A nanobody against the protein O13800

The nanobody covers a patch of its target, UniProt O13800, where a β-strand runs into a short loop and is flanked by helices. The surface mixes nonpolar side chains, charged groups and exposed backbone.

Target sequence: MNQVTQFSGNSANLMLYWILKSYYSRFDRIMWIDTLGTFNPAALPLPCLEKTMLVRSFDAQGLKDAVDELESNLKSSEDQAYALCIDSFSNPIGLLMAQGNISFAHAFMMTLGRKCRILTRKFRLAVYLSTSLVYIKQLHLSKPALGNSWPFCLDHSYILEDQQHNKCLVHCNQSRKDLLGCSQLFLLLKGSFTHEYLTIDFYNGTPVSVSSKLHVSPSLYHSSTLNSPS

Starting nanobody sequence: DVQLVESGGGLVQPGGSLRLSCAASGRTFSSYAVGWFRQAPGKEREFIGAITSRGSTEYYALSVKGRFTISRDNSKNTLYLQMNSLRPEDTAVYYCAARYGSRAIFYEDYDYWGQGTLVTVSS

Structure prediction before any mutation:
């Protein structure tokens, strides 16, 4: 709801499907940008698909062009509510970085991220995006990709940590107190995520339930329970 | 300039399949973003899908995704629309369109249009 929300991890796209499956009636139009070629239309109800534009793009310029297309649609339909889903944002940016000029790729990424955030303030737009995790060997933990400046483009960030038995823990990584999303999805609205966990059950890659739990084990709080304790 | 000619329309039974072709002539086909639209009687022209000039980005209206597939063959300067599991509500005139540069889904942003080919889905 007028916010930029990031989900990070191998199962992050399943959270995007869950959000649309749960809330597509709140949006007049949906754009899904698939940068991995993995979009599964069977994961969404037919009424959701009927209002969805799928964009398949495997490079950073195609991602930017799709956001520019969305901006044009927003300007011509200012009374409509939109959702933008990007699965994944990190893949085409990472490919751009691998092509050589890291400073250009970083500027491209930050410009695009700021644009998404500005659009959520000007229009009735919610942005949900997925990113990979990177392992930081010196800290023995994983964190969202794209470096230290990227979070300034986000209102919310969640880390999805895969578990056994097709479960996933959702850990709030970043939240702005004055920006309230859908309350049942984001227990971060209670101000502290160190004792708030969302458990998502998956069946064949599809989220089937989301629950919140307070995990009170003292041994798990020495190093965030969603970060690897190793 | 580019000139576009659709073909392959006709009468087909519900549940059937049809493949539309759009032959392009004139300037280099690969320099254009190309797409398919349709217009049913009494309705506004509806976007179906498109492929950018760079060829790596595809747009689909998901109301038909899973039944319709867009492809292009630059060696033959041809755009295709494969339509499967056809329904009576797919009855429309189908248009091929082209534009130079970045893409938009509104028909006002396409510069070159074919004449259209009629698809009728009826028992």

Residues are numbered sequentially along each chain, without an antibody numbering scheme. All structures and binding effects described here are computed, not measured. Each step mutates the baseline, meaning the best design so far.

Step 1. The binder receives E58→D in CDR2 and F106→L in CDR3. E58 forms a backbone hydrogen bond and a salt bridge with target R56, while F106 rests against target N73. Predicted binding with this pair worsens sharply, and the starting design remains the baseline. The mutant cannot be placed reliably on the target, so its contacts are unknown. A shorter acid may reach the arginine poorly, or the aromatic ring may be missed, but the two effects cannot be separated.

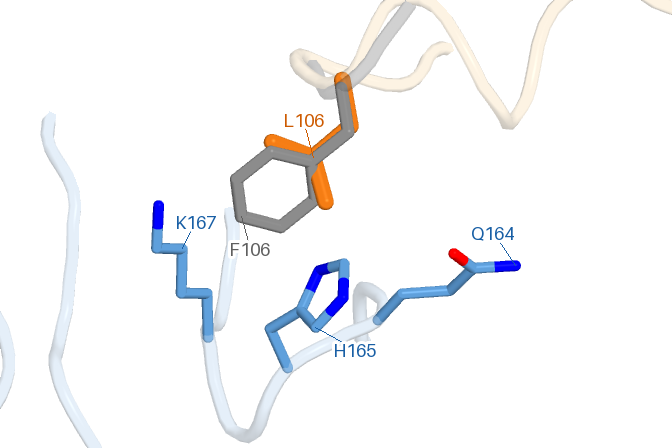
Binder F106→L with target Q164, H165 and K167, the old binder overlaid on the new pose, shows the old side chain in gray, the new in orange and target residues in blue. Each close-up shows one of several predicted models, with close polar atoms joined by dashes; only those that persist from model to model count as bonds in the text.

Step 2. The binder mutations are S56→N, V64→E, K65→Y and I105→T. S56 only grazes target residues 56–59, V64 has no steady partner, and K65 lies near the like charge of target R56. I105 touches target M53 and hydrogen-bonds through its backbone to target E69. In a word, the prediction is better, and all four mutations enter the baseline. N56 packs against and hydrogen-bonds to target D59, T105 hydrogen-bonds to target E69, and E64 and Y65 make no steady contact. The new bond to the loop and relief of charge repulsion are plausible reasons, though neither is tested alone.

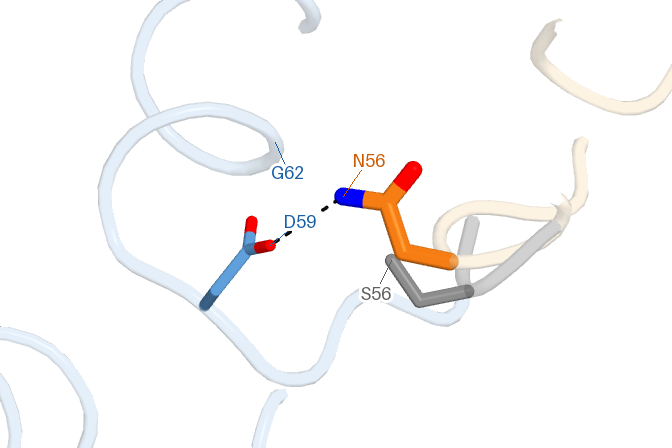
Binder S56→N is shown with target D59 and G62.

Step 3. A104→L and T105→M alter the binder's CDR3, where A104 brushes target E69 and T105 hydrogen-bonds to it. Under these mutations, modelled binding is essentially unaffected, and the baseline stands. Both new residues bond to target E69 through their backbones, and M105 reaches target M53 and N73. Losses elsewhere, including the packing of binder Y60 against target L54, may offset these gains.

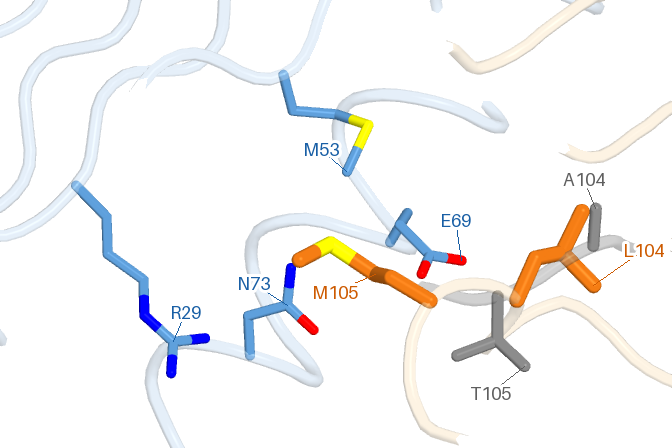
Binder A104→L and T105→M appear with target R29, M53, E69 and N73, the old binder overlaid on the new pose.

Step 4. The binder takes L62→V, Y65→W and T105→M. Its framework residue L62 sits among target F39, L49, T52 and L54 and shares a backbone hydrogen bond with that threonine. Y65 has no steady partner, and T105 bonds to target E69. The interface is expected to become slightly weaker, so the mutations are dropped. V62 keeps the leucine's partners and adds target M53, W65 meets target P41, L54 and R56, and M105 lies against target E69. Binder Y60 and Y107 lose packing, however, which may outweigh the additions.

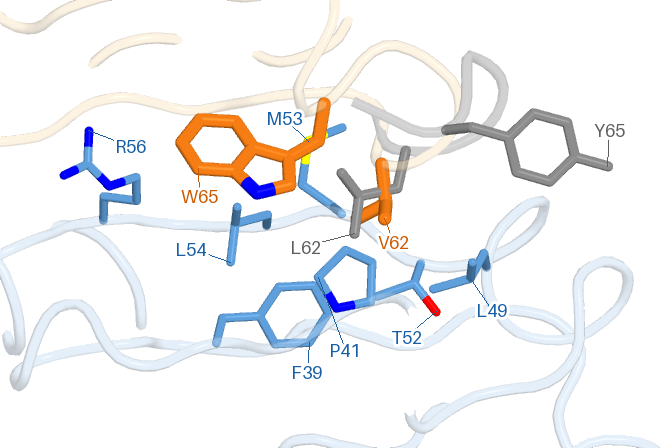
Binder L62→V and Y65→W are drawn among target F39, P41, L49, T52, M53, L54 and R56.

Step 5. Y59→F, L62→V and A104→P are made together. Binder Y59 rests on target V55, L62 occupies its largely nonpolar patch, and A104 grazes target E69. Relative to the baseline, this variant is predicted to bind slightly worse, and it is set aside. F59 touches target V55 and E69, while P104 stays marginal. V62 still packs but loses the backbone bond to target T52, a possible source of the small penalty.

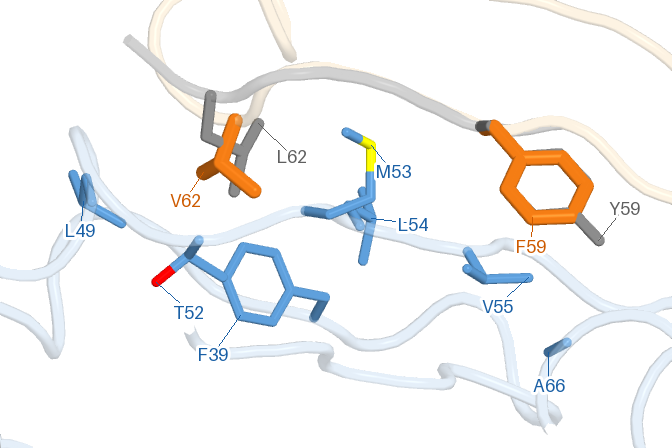
Binder L62→V and Y59→F are shown with target F39, L49, T52 to V55 and A66.

Step 6. The binder mutations are S102→T and T105→M. S102 has no steady contact, and T105 hydrogen-bonds to target E69. Introduced together, they give an improved computed affinity, and both join the baseline. T102 only brushes target E69, whereas M105 packs against target M31 and E69. Between them, binder R103 leaves target D65 to lie against target E69 and hydrogen-bond to target S72. Nonpolar packing and a better-seated CDR3 may both contribute, but neither mutation can be credited alone.

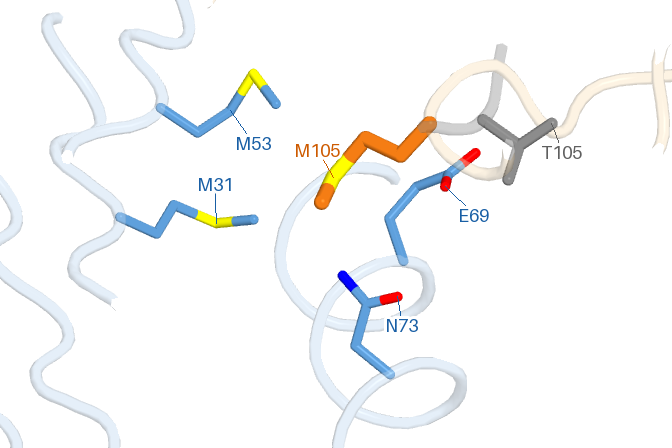
Binder T105→M appears with target M31, M53, E69 and N73.

Step 7. M105→D replaces the binder methionine that touches target M31 and E69. Predicted binding with this mutation worsens, and the baseline keeps methionine. D105 places a negative charge beside target E69, which also loses its contacts with binder Y59, R103 and A104. Repulsion between the carboxylates, together with lost nonpolar packing, is the likely cause.

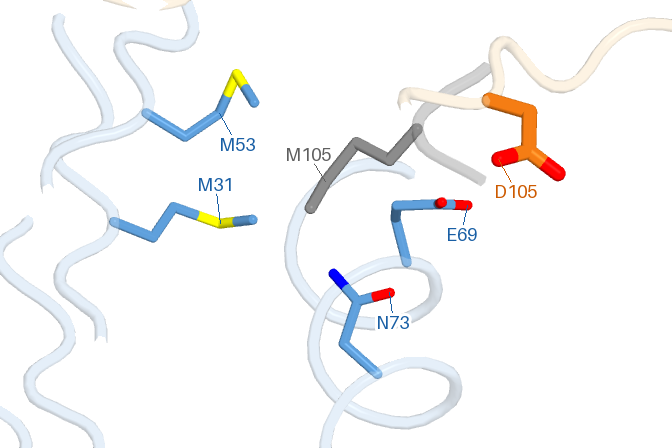
Binder M105→D appears with target M31, M53, E69 and N73.

Step 8. The binder receives L62→V, R99→K and A104→L. L62 lies in the patch around target F39 and L54, R99 has no steady partner, and the A104 backbone bonds to target E69. In brief, the prediction is slightly worse, and the baseline is unchanged. V62 adds target M53, K99 remains unengaged, and L104 adds packing against target E69. The cost may lie with their neighbours, since binder Y60 stops packing against target L54 and binder R103 releases target E69 and S72.

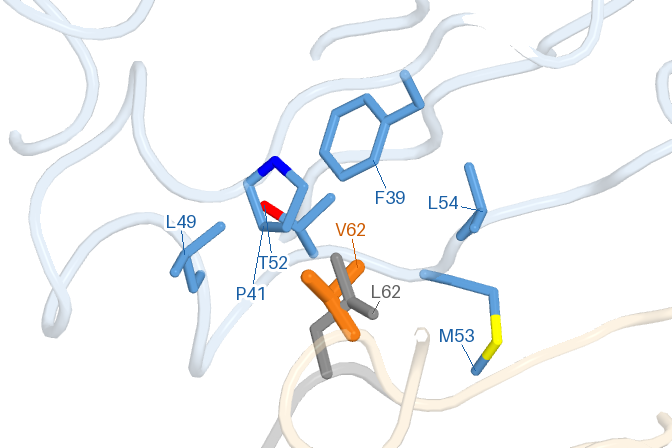
Binder L62→V is drawn among target F39, P41, L49, T52, M53 and L54.

Step 9. M105→L changes only the binder side chain lying against target M31 and E69. Under this mutation, modelled binding is better, and leucine enters the baseline. L105 packs against target M53 and E69 and makes a backbone hydrogen bond to the latter, while binder N56 gains packing against target D59. Leucine is branched and less flexible than methionine, so it may fit between strand and helix with a smaller loss of freedom.

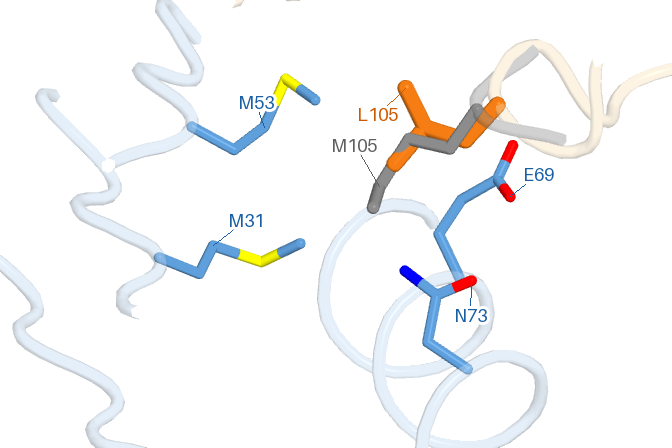
Binder M105→L appears with target M31, M53, E69 and N73.

Step 10. Y59→F is paired with L105→M. Binder Y59 now touches target M53, V55 and E69, and L105 shares the first and last of these partners. The interface is expected to become weaker, and neither mutation is kept. F59 exchanges target M53 for target A66, while M105 retains the leucine's contacts and adds target M31. Reversing step 9 could account for the decline, leaving the role of the tyrosine hydroxyl unresolved here.

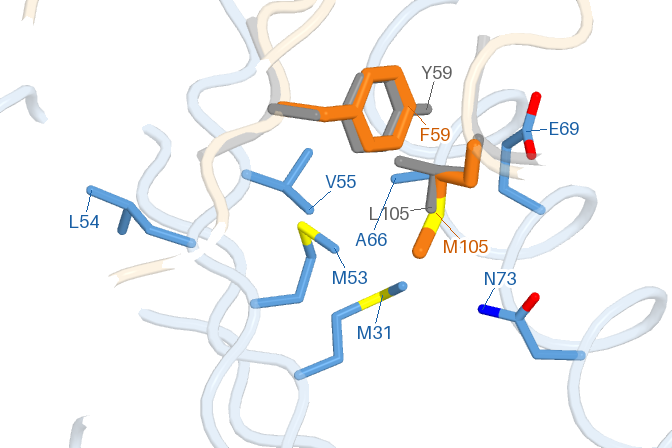
Binder Y59→F and L105→M are shown with target residues including M31, M53, V55, A66 and E69.

Step 11. E58→L replaces a binder glutamate that holds target R56 by a salt bridge and a backbone hydrogen bond and also touches target F58. The mutant is predicted to bind about as well as the baseline, which keeps its glutamate. L58 preserves the backbone bond and packs against target R56 and F58. The salt bridge thus appears dispensable, perhaps because nonpolar contact compensates for it.

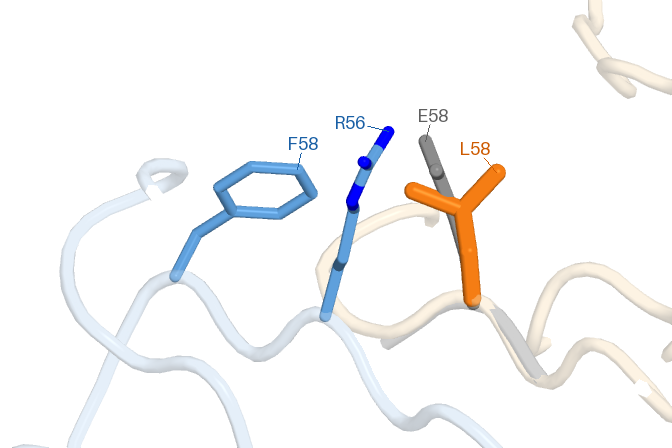
Binder E58→L is shown with target R56 and F58.

Step 12. L62→V is made alone, shortening the binder side chain that contacts target F39, L49, T52 and L54. It gives a compromised computed affinity, so leucine stays. V62 keeps the backbone bond to target T52 and touches target M53, but no longer reaches target F39. Binder Y60 also loses packing against target L54 and R56. Valine does reach target F39 in earlier variants that fare slightly worse, so a poorer fit of this whole segment is a likelier reason than one missing contact.

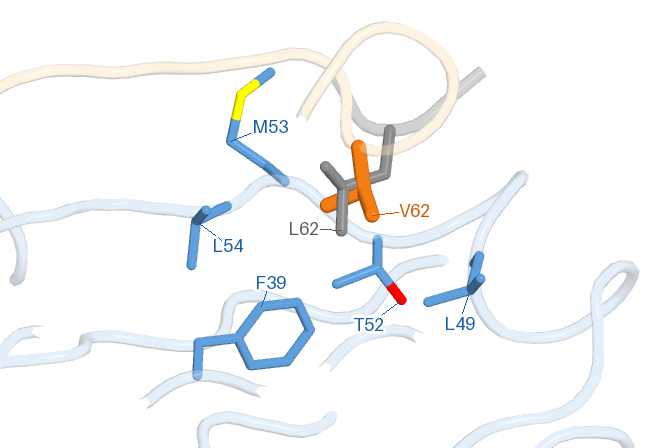
Binder L62→V is drawn among target F39, L49, T52, M53 and L54.

Step 13. Y59→F accompanies L62→V. Binder Y59 lies against target M53, V55 and E69, and L62 has the partners just described. Predicted binding with this pair worsens greatly, and the baseline stands. F59 loses target M53, V62 loses target F39 and the backbone bond to target T52, and the salt bridge from binder R54 to target D65 breaks. Comparison with step 12 suggests that removing the hydroxyl adds its own cost, although no hydrogen bond from it to the target explains why. The same pair costs little in step 5, alongside A104→P on an earlier baseline, so context seems to matter.

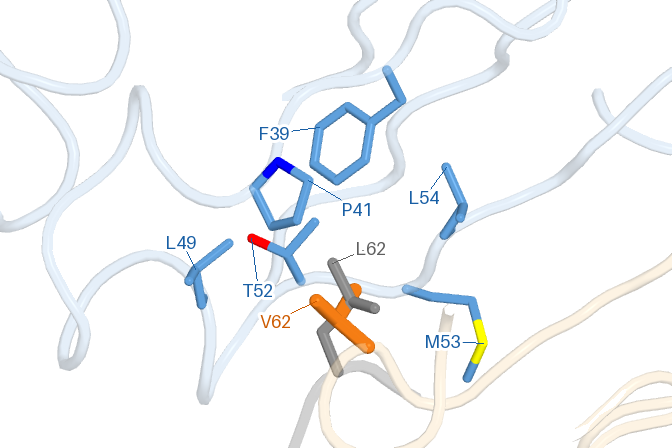
Binder L62→V appears with target F39, P41, L49, T52, M53 and L54.

Step 14. The binder takes A104→L and L105→M. Both old residues bond to target E69 through their backbones, and L105 also packs against target M53 and E69. In a word, the prediction is worse, and the pair is discarded. L104 keeps its backbone bond, but M105 retains only the contact with target M53. Hydrogen bonds from binder N56 to target F58 and from binder Y65 to target E50 also disappear. The result fits a preference for leucine over methionine at binder position 105, though A104→L may contribute.

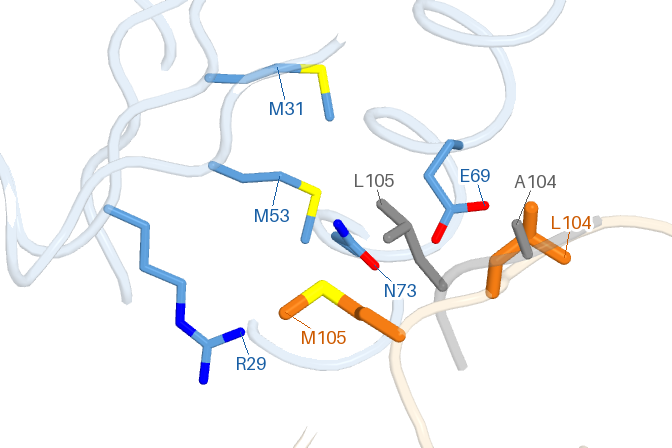
Binder A104→L and L105→M appear with target R29, M31, M53, E69 and N73, the old binder overlaid on the new pose.

The best design overall comes from step 9 and is predicted to bind far better than the start, with a confidently modelled interface. It carries S56→N, V64→E, K65→Y, S102→T and I105→L.

Final nanobody sequence: DVQLVESGGGLVQPGGSLRLSCAASGRTFSSYAVGWFRQAPGKEREFIGAITSRGNTEYYALSEYGRFTISRDNSKNTLYLQMNSLRPEDTAVYYCAARYGTRALFYEDYDYWGQGTLVTVSS

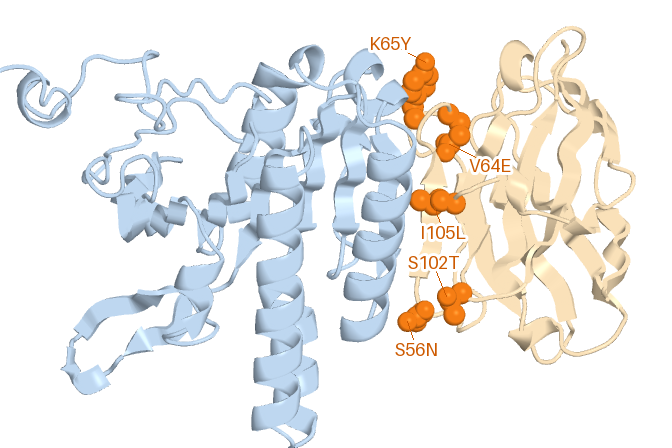
The whole final complex shows the target in pale blue, the binder in pale orange and the side chains that differ from the start as orange spheres.

The predictions favor a binder that follows the target's exposed backbone, with binder N56, E58, Y60 and L62 hydrogen-bonding to target F58, R56, L54 and T52, respectively. Along this stretch of the binder they prefer leucine at 62 and, on less direct evidence, tyrosine at 59, while 58 accepts glutamate or leucine. At one end, binder R54 and N56 offer polar partners to target D65 and D59. At the other, binder Y65 lies against target L46, L49 and E50. These flanking contacts are not tested individually.

In CDR3, the predictions favor leucine at 105, packed against target M53 and E69, with the backbone of binder residues 104 and 105 bonding to that glutamate and binder R103 reaching target S72. They argue against aspartate at binder position 105, valine at 62, especially with phenylalanine at 59 in the final design, and the combination of E58→D with F106→L. Extra bulk at 104 shows no benefit in the combinations tried, and added contacts appear to be worth little when they unseat their neighbours.